Biochemist: The target is a bacterial antibiotic biosynthesis monooxygenase, or possibly one domain of it, and the binder is a 91-residue minibinder.

Target: MTNVDVVEVTKFETRSGEEELFRRGMEAGLPILVRQEGYISHEFGTDLDQPLTYWLTVHWQTLQHHTEGFQKSADFQAFVANFRPYLTRPASLSHFSPE

Starting binder: SEEERFDLVMEALEAFEFFSFDLEDEIDNHPGKSKEERERKRKRLAKSYDSYIVRISEMINKGDEAEKILRKIISSIEDLLELFEEFLEEQ

Backbone model:
């Protein structure tokens, strides 16, 4: 079955000098993300233009799997707790449907 | 409706997160304190925010009504602000 997935795009801005701690935290938290109902795939990487900036993209089977399932769960807070200490701002988030 | 009230829960949680980061910024920029003292106070505030979020997440996972969760979020915001004010008064 070919899913018409929804792409979550999340931007993280990290504290100077704590980039490695952030990356380790994300890597430690990703097992929680990949177990979620509706999860399809993700990519995590550094922004090539903006220092201290990272991106996470996640493909979900439906928007509701992300917004109603994962984001409203205790698992989401456990996921975020791994890297939130190293952020300077709340992560910024958008969704889009691939054309 | 309960669905509409739960949308308010999510909006309140987002506002709480932005508020907590704003308070951290205020601590980081507080004049008259060393960098180390500002960092220590900032981390204490962040830890308190995290503990409130854990409790709120437990209520959500338990299936508590949205109105009860909203009241907890509001009281947690008020408590965090009080803690922040105590940190600033210790000059």
């Amino acid at each position: 079955m070919t899913n018409v997935d929804v792409v979550e795009v999340t931007k993280f801005e990290t504290r100077s000098g704590e980039e490695e701690l952030f990356r380790r935290g994300m890597e430690a938290g990703l097992p929680i993300l990949v177990r979620q109902e509706g999860y399809i795939s993700h990519e995590f990487g550094t922004d090539l233009d903006q220092p201290l900036t990272y991106w996470l993209t996640v493909h979900w089977q439906t928007l509701q799997h992300h917004t109603e399932g994962f984001q409203k769960s205790a698992d989401f807070q456990a996921f975020v707790a791994n890297f939130r200490p190293y952020l300077t701002r709340p992560a910024s988030l958008s969704h889009f449907s691939p054309e | 409706s309960e669905e509409e009230r739960f949308d308010l829960v999510m909006e309140a949680l987002e506002a709480f997160e932005f508020f907590s980061f704003d308070l951290e910024d205020e601590i980081d920029n507080h004049p008259g304190k060393s960098k180390e003292e500002r960092e220590r106070k900032r981390k204490r505030l962040a830890k308190s925010y995290d503990s409130y979020i854990v409790r709120i997440s437990e209520m959500i996972n338990k299936g508590d009504e949205a109105e009860k969760i909203l009241r907890k979020i509001i009281s947690s915001i008020e408590d965090l602000l009080e803690l922040f004010e105590e940190f600033l008064e210790e000059q």

Where do they meet?

Structural biologist: Binder helices 1 and 2 lie against a helical stretch of the target and its adjoining loops, roughly K72 to A91, with the target's R15 alongside. The structures and all effects on binding are a prediction model's presumably reasonable guesses, and none is measured.

Biochemist: What happens with F to Q at position 21 of the binder?

Structural biologist: F21, on helix 1, rests against the target's R84, L87, T88, R89 and P90. The variant comes out far behind the starting design, our baseline, in the prediction. The model cannot place it reliably, probably because a flexible, polar amide is a poor substitute for a broad nonpolar ring.

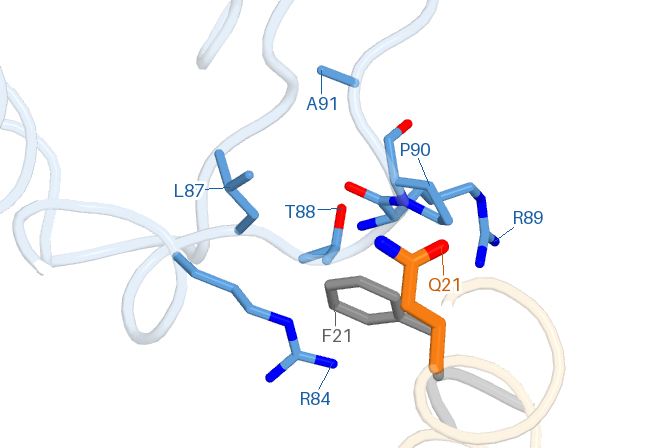
F to Q at position 21, overlaid on the baseline pose near target R84 and L87 to A91, with the old side chain gray, the new one orange and target residues blue. Throughout, dashed lines are the polar contacts of just the one model drawn; only those that persist from model to model count as bonds in the text.

Biochemist: And F to W at position 6 with F to H at position 21?

Structural biologist: F6, also on helix 1, leans on the target's K72, while F21 covers that five-residue patch. The pair is predicted to be severely damaging, and no dependable pose emerges. Histidine is aromatic but smaller and more polar, which may explain it, though the tryptophan could contribute.

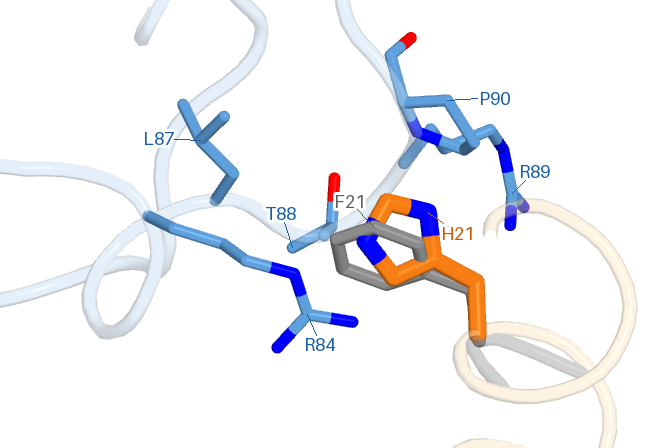
F to H at position 21, overlaid on the baseline pose near target R84 and L87 to P90.

Biochemist: What about E to T at position 17 with F to L at position 21?

Structural biologist: Both original residues touch the target's P90, and F21 has the rest of its patch too. This variant is far less likely to bind, by the model, and its placement is uncertain. Leucine is nonpolar but may lack the ring's reach and flat face; the threonine's share cannot be separated.

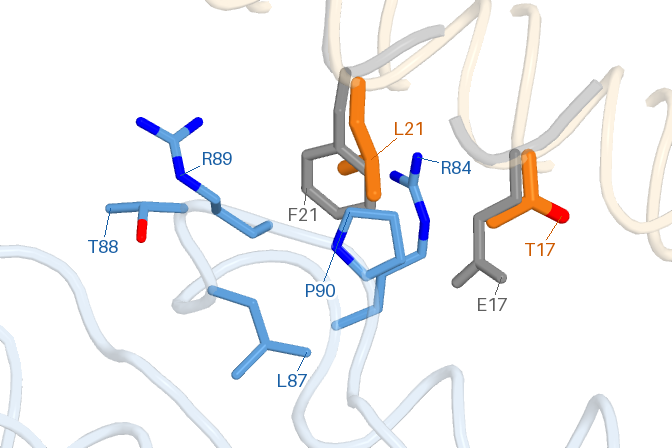
F to L at position 21 and E to T at position 17, overlaid on the baseline pose near target R84 and L87 to P90.

Biochemist: How does F to Y at position 6 fare?

Structural biologist: F6 lies against the target's K72, and the change is predicted to be tolerated, finishing about level. The tyrosine makes no consistent target contact, so the original one presumably matters little.

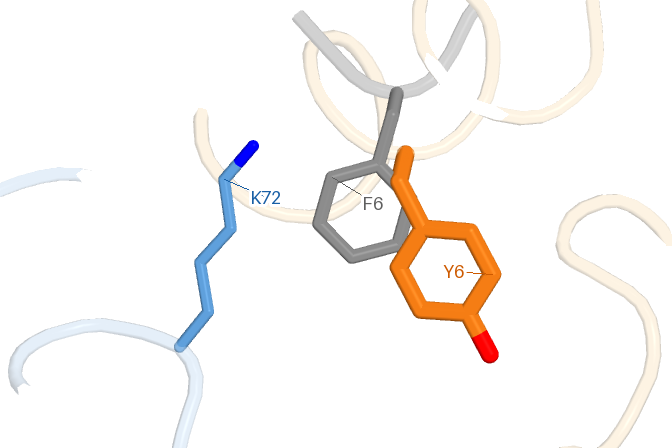
F to Y at position 6, with target K72.

Biochemist: And F to N at position 21?

Structural biologist: That replaces the ring lying across the target's R84 and L87 to P90, and it is expected to reduce affinity sharply. The model finds no convincing arrangement. Short, polar asparagine probably cannot cover the patch, and every replacement seen here gives up phenylalanine's large nonpolar face.

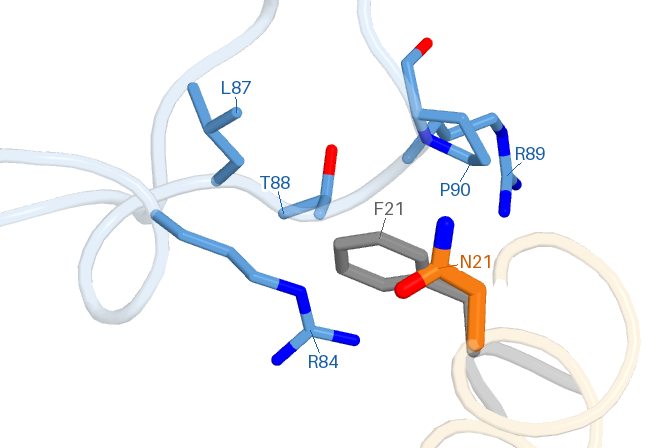
F to N at position 21, overlaid on the baseline pose near target R84 and L87 to P90.

Biochemist: Take F to L at position 6 with F to Y at position 18.

Structural biologist: F6 meets the target's K72, and F18, on helix 1, meets its P90. The variant scores about even with the baseline. L6 has no lasting target contact, while Y18 still lies against P90, suggesting that either ring can serve there.

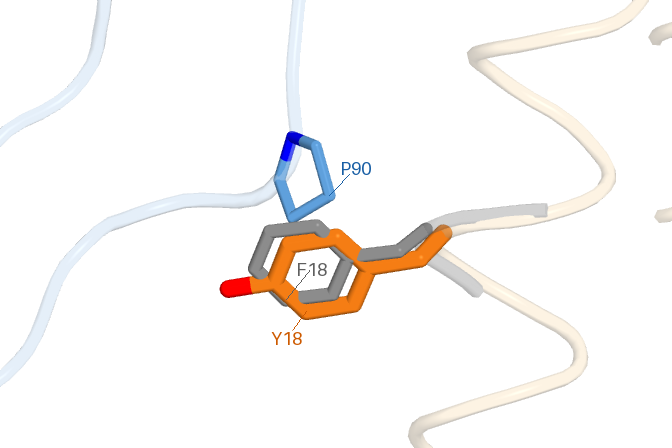
F to Y at position 18, with target P90.

Biochemist: What does E to R at position 24 do?

Structural biologist: E24, on helix 1, forms salt bridges with the target's R15 and R84. Reversing its charge leaves predicted binding about unchanged. R24 only grazes the target's R84 and P85, and the binder's S20 loses its hydrogen bond to R84. The contacts don't explain this tolerance, though exposed salt bridges often add little because water competes for the charges.

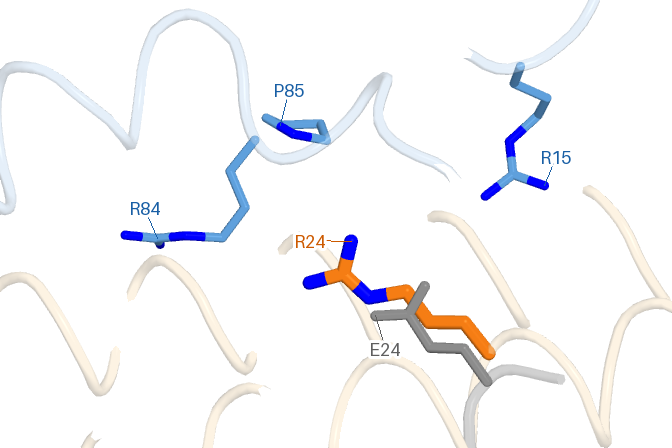
E to R at position 24, with target R15, R84 and P85.

Biochemist: And F to L at position 6 by itself?

Structural biologist: This removes the ring beside the target's K72, and it comes out roughly level in the prediction. Leucine again fails to stay in touch with the target, apparently at no cost.

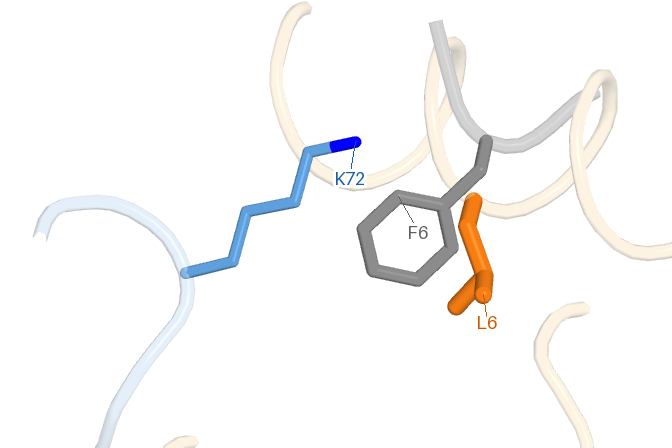
F to L at position 6, with target K72.

Biochemist: How about F to I at position 6?

Structural biologist: The same contact with the target's K72 is at stake. By the model, this variant is about as likely to bind as the baseline. Isoleucine makes no regular contact either, so the position seems peripheral.

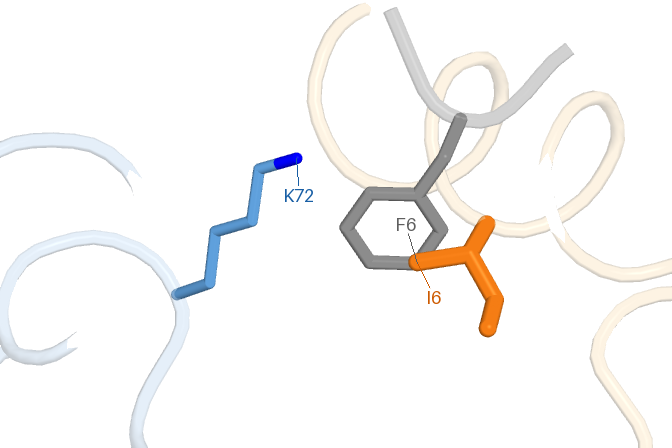
F to I at position 6, with target K72.

Biochemist: What comes of S to D at position 20?

Structural biologist: S20, on helix 1, hydrogen-bonds to the target's R84. The change is predicted to be tolerated without clear gain, so the starting design remains the baseline. D20 forms a salt bridge with R84, as does the binder's E17 now. The cost of stripping water from these charges may cancel their attraction.

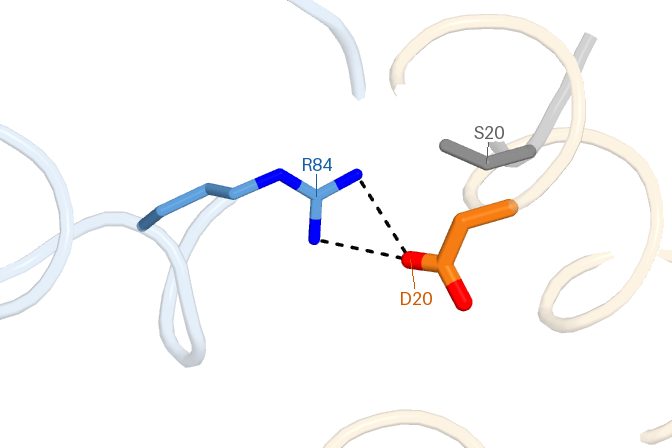
S to D at position 20, with target R84.

Biochemist: And E to Y at position 17?

Structural biologist: E17 sits against the target's P90. The variant comes out far ahead in the prediction and becomes the baseline. Y17 keeps P90, adds contact with the target's R84 and hydrogen-bonds to the backbone of its A91. The likely benefit is twofold: a ring suited to proline and arginine surfaces, and a hydroxyl that anchors it.

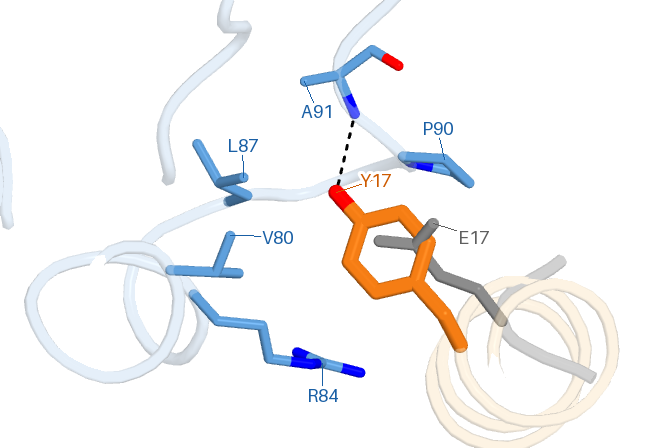
E to Y at position 17, with target V80, R84, L87, P90 and A91.

Biochemist: From there, what about L to M at position 13 with Y to F at position 17?

Structural biologist: L13, on helix 1, just brushes the target's Q77, and Y17 has its R84, P90 and A91 contacts. The pair scores below the baseline. M13 settles against Q77, the binder's F6 picks up the target's K72, and F17 retains R84 and P90 but cannot hydrogen-bond to A91. The missing hydroxyl is the likeliest cause, although methionine may share responsibility.

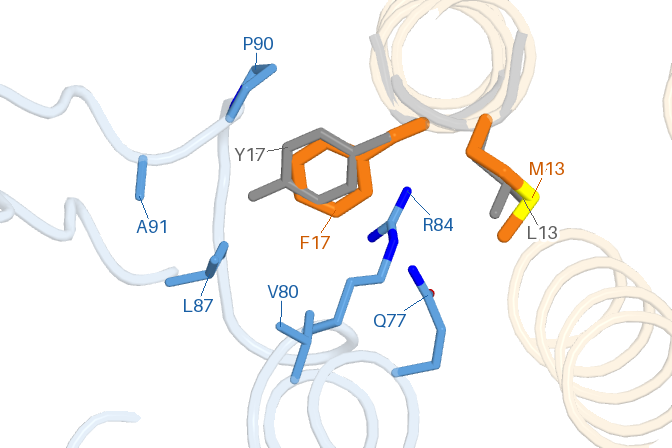
Y to F at position 17 and L to M at position 13, with target Q77, V80, R84, L87, P90 and A91.

Biochemist: What of R to E at position 42 with Y to N at position 49?

Structural biologist: Both are on helix 2. R42 lies against the target's R15 despite their like charges, and Y49 against its R84. Together the changes are expected to reduce affinity greatly. E42 gains a salt bridge with R15, but N49 hardly reaches R84. Lost packing may outweigh the better charge match, though neither change is isolated.

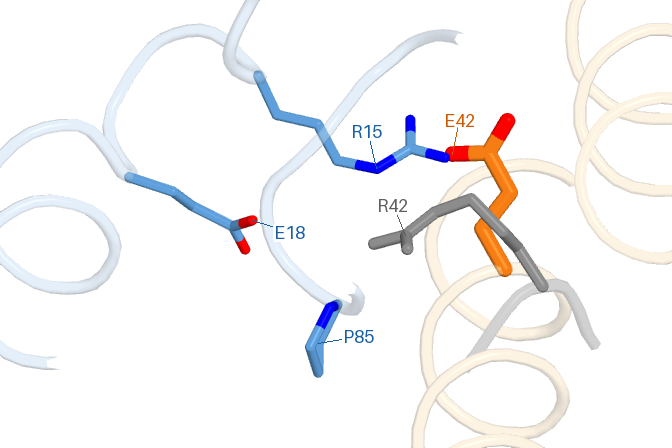
R to E at position 42, with target R15, E18 and P85.

Biochemist: And M to F at position 10?

Structural biologist: M10, on helix 1, contacts the target's K72. This change is predicted to be advantageous and joins Y17 in the baseline. F10 touches the target's S73 as well as K72, so the rigid ring probably covers this loop more fully.

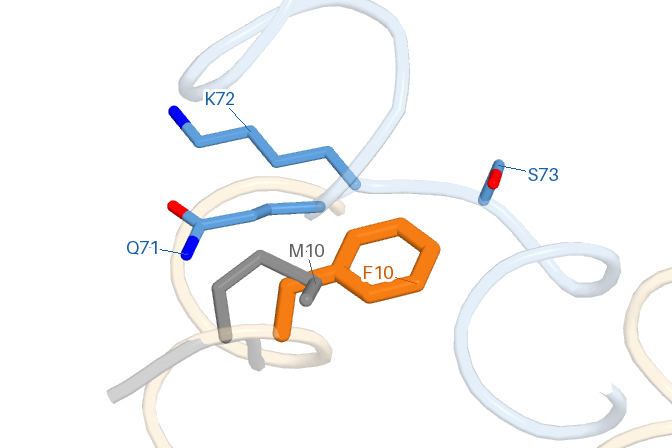
M to F at position 10, with target Q71, K72 and S73.

Biochemist: How do I to A at position 53 and S to A at position 57 fare together?

Structural biologist: In this baseline, both helix 2 residues skim the target's Q77, and S57 also skims its A74. The variant falls far behind in the prediction. A57 sits closer against both, A53 remains marginal, and the binder's F10 loses the target's S73. Losing isoleucine's bulk or serine's hydroxyl might shift the fit, but the contacts don't account for so large a drop.

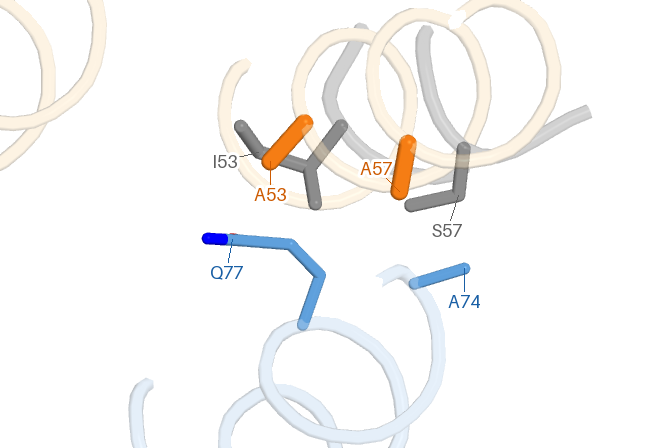
S to A at position 57 and I to A at position 53, with target A74 and Q77.

Biochemist: And D to P at position 50 with I to A at position 53?

Structural biologist: D50, on helix 2, makes only glancing contact with the target's A81 in this baseline, as I53 does with its Q77. The pair is expected to enhance affinity, and both changes are kept. P50 nestles against the target's A81 and P85, and A53 against Q77. The binder's Y17 gains the target's V80, its A46 gains P85, and its S57 hydrogen-bonds to the A74 backbone, while its D7 loses a salt bridge with K72.

Proline usually disturbs a helix, but here it may help helix 2 sit closer. Neither change earns the credit alone, and since A53 appears in both a losing and a winning pair, its effect remains unclear.

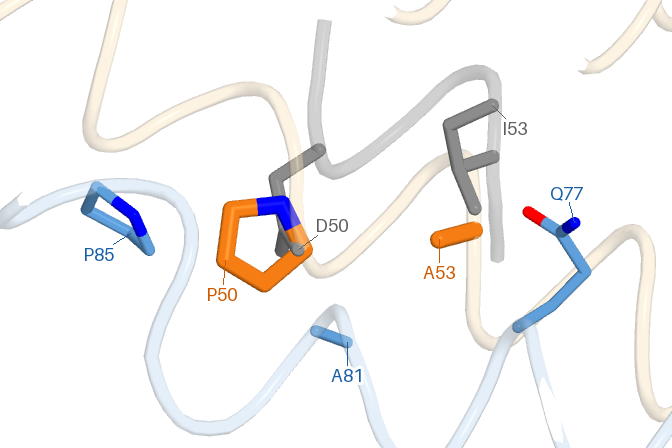
D to P at position 50 and I to A at position 53, with target Q77, A81 and P85.

Biochemist: Which design is best overall?

Structural biologist: The one carrying F10, Y17, P50 and A53. It scores far above the start, with a confidently predicted interface.

Final binder: SEEERFDLVFEALEAFYFFSFDLEDEIDNHPGKSKEERERKRKRLAKSYPSYAVRISEMINKGDEAEKILRKIISSIEDLLELFEEFLEEQ

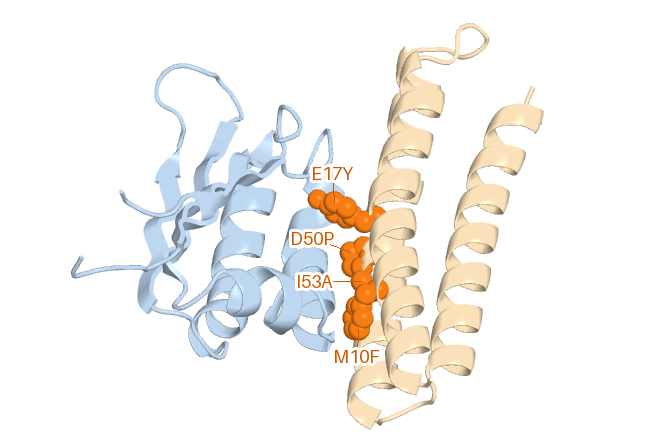
The whole final complex, with the target pale blue, the binder pale orange and side chains that differ from the start as orange spheres.

Biochemist: So what does this target want from a binder?

Structural biologist: The predictions favor aromatic rings along binder helix 1: phenylalanine at 21 over the target's R84 and L87 to P90, tyrosine at 17 reaching its A91 backbone, and phenylalanine at 10 on its K72 and S73. On helix 2, they favor proline at 50 paired with alanine at 53, facing the target's Q77, A81 and P85. Keeping the binder's R42, Y49 and S57 looks prudent, though the evidence comes from paired changes.

Binder position 6 accepts tyrosine, leucine or isoleucine, and 18 takes either phenylalanine or tyrosine. The model advises against smaller or polar side chains at 21 and, less certainly, against removing the hydroxyl at 17. Added salt bridges with the target's arginines bring no predicted gain in these variants, while the improvements all come with broader packing, sometimes joined by a hydrogen bond to the target's backbone.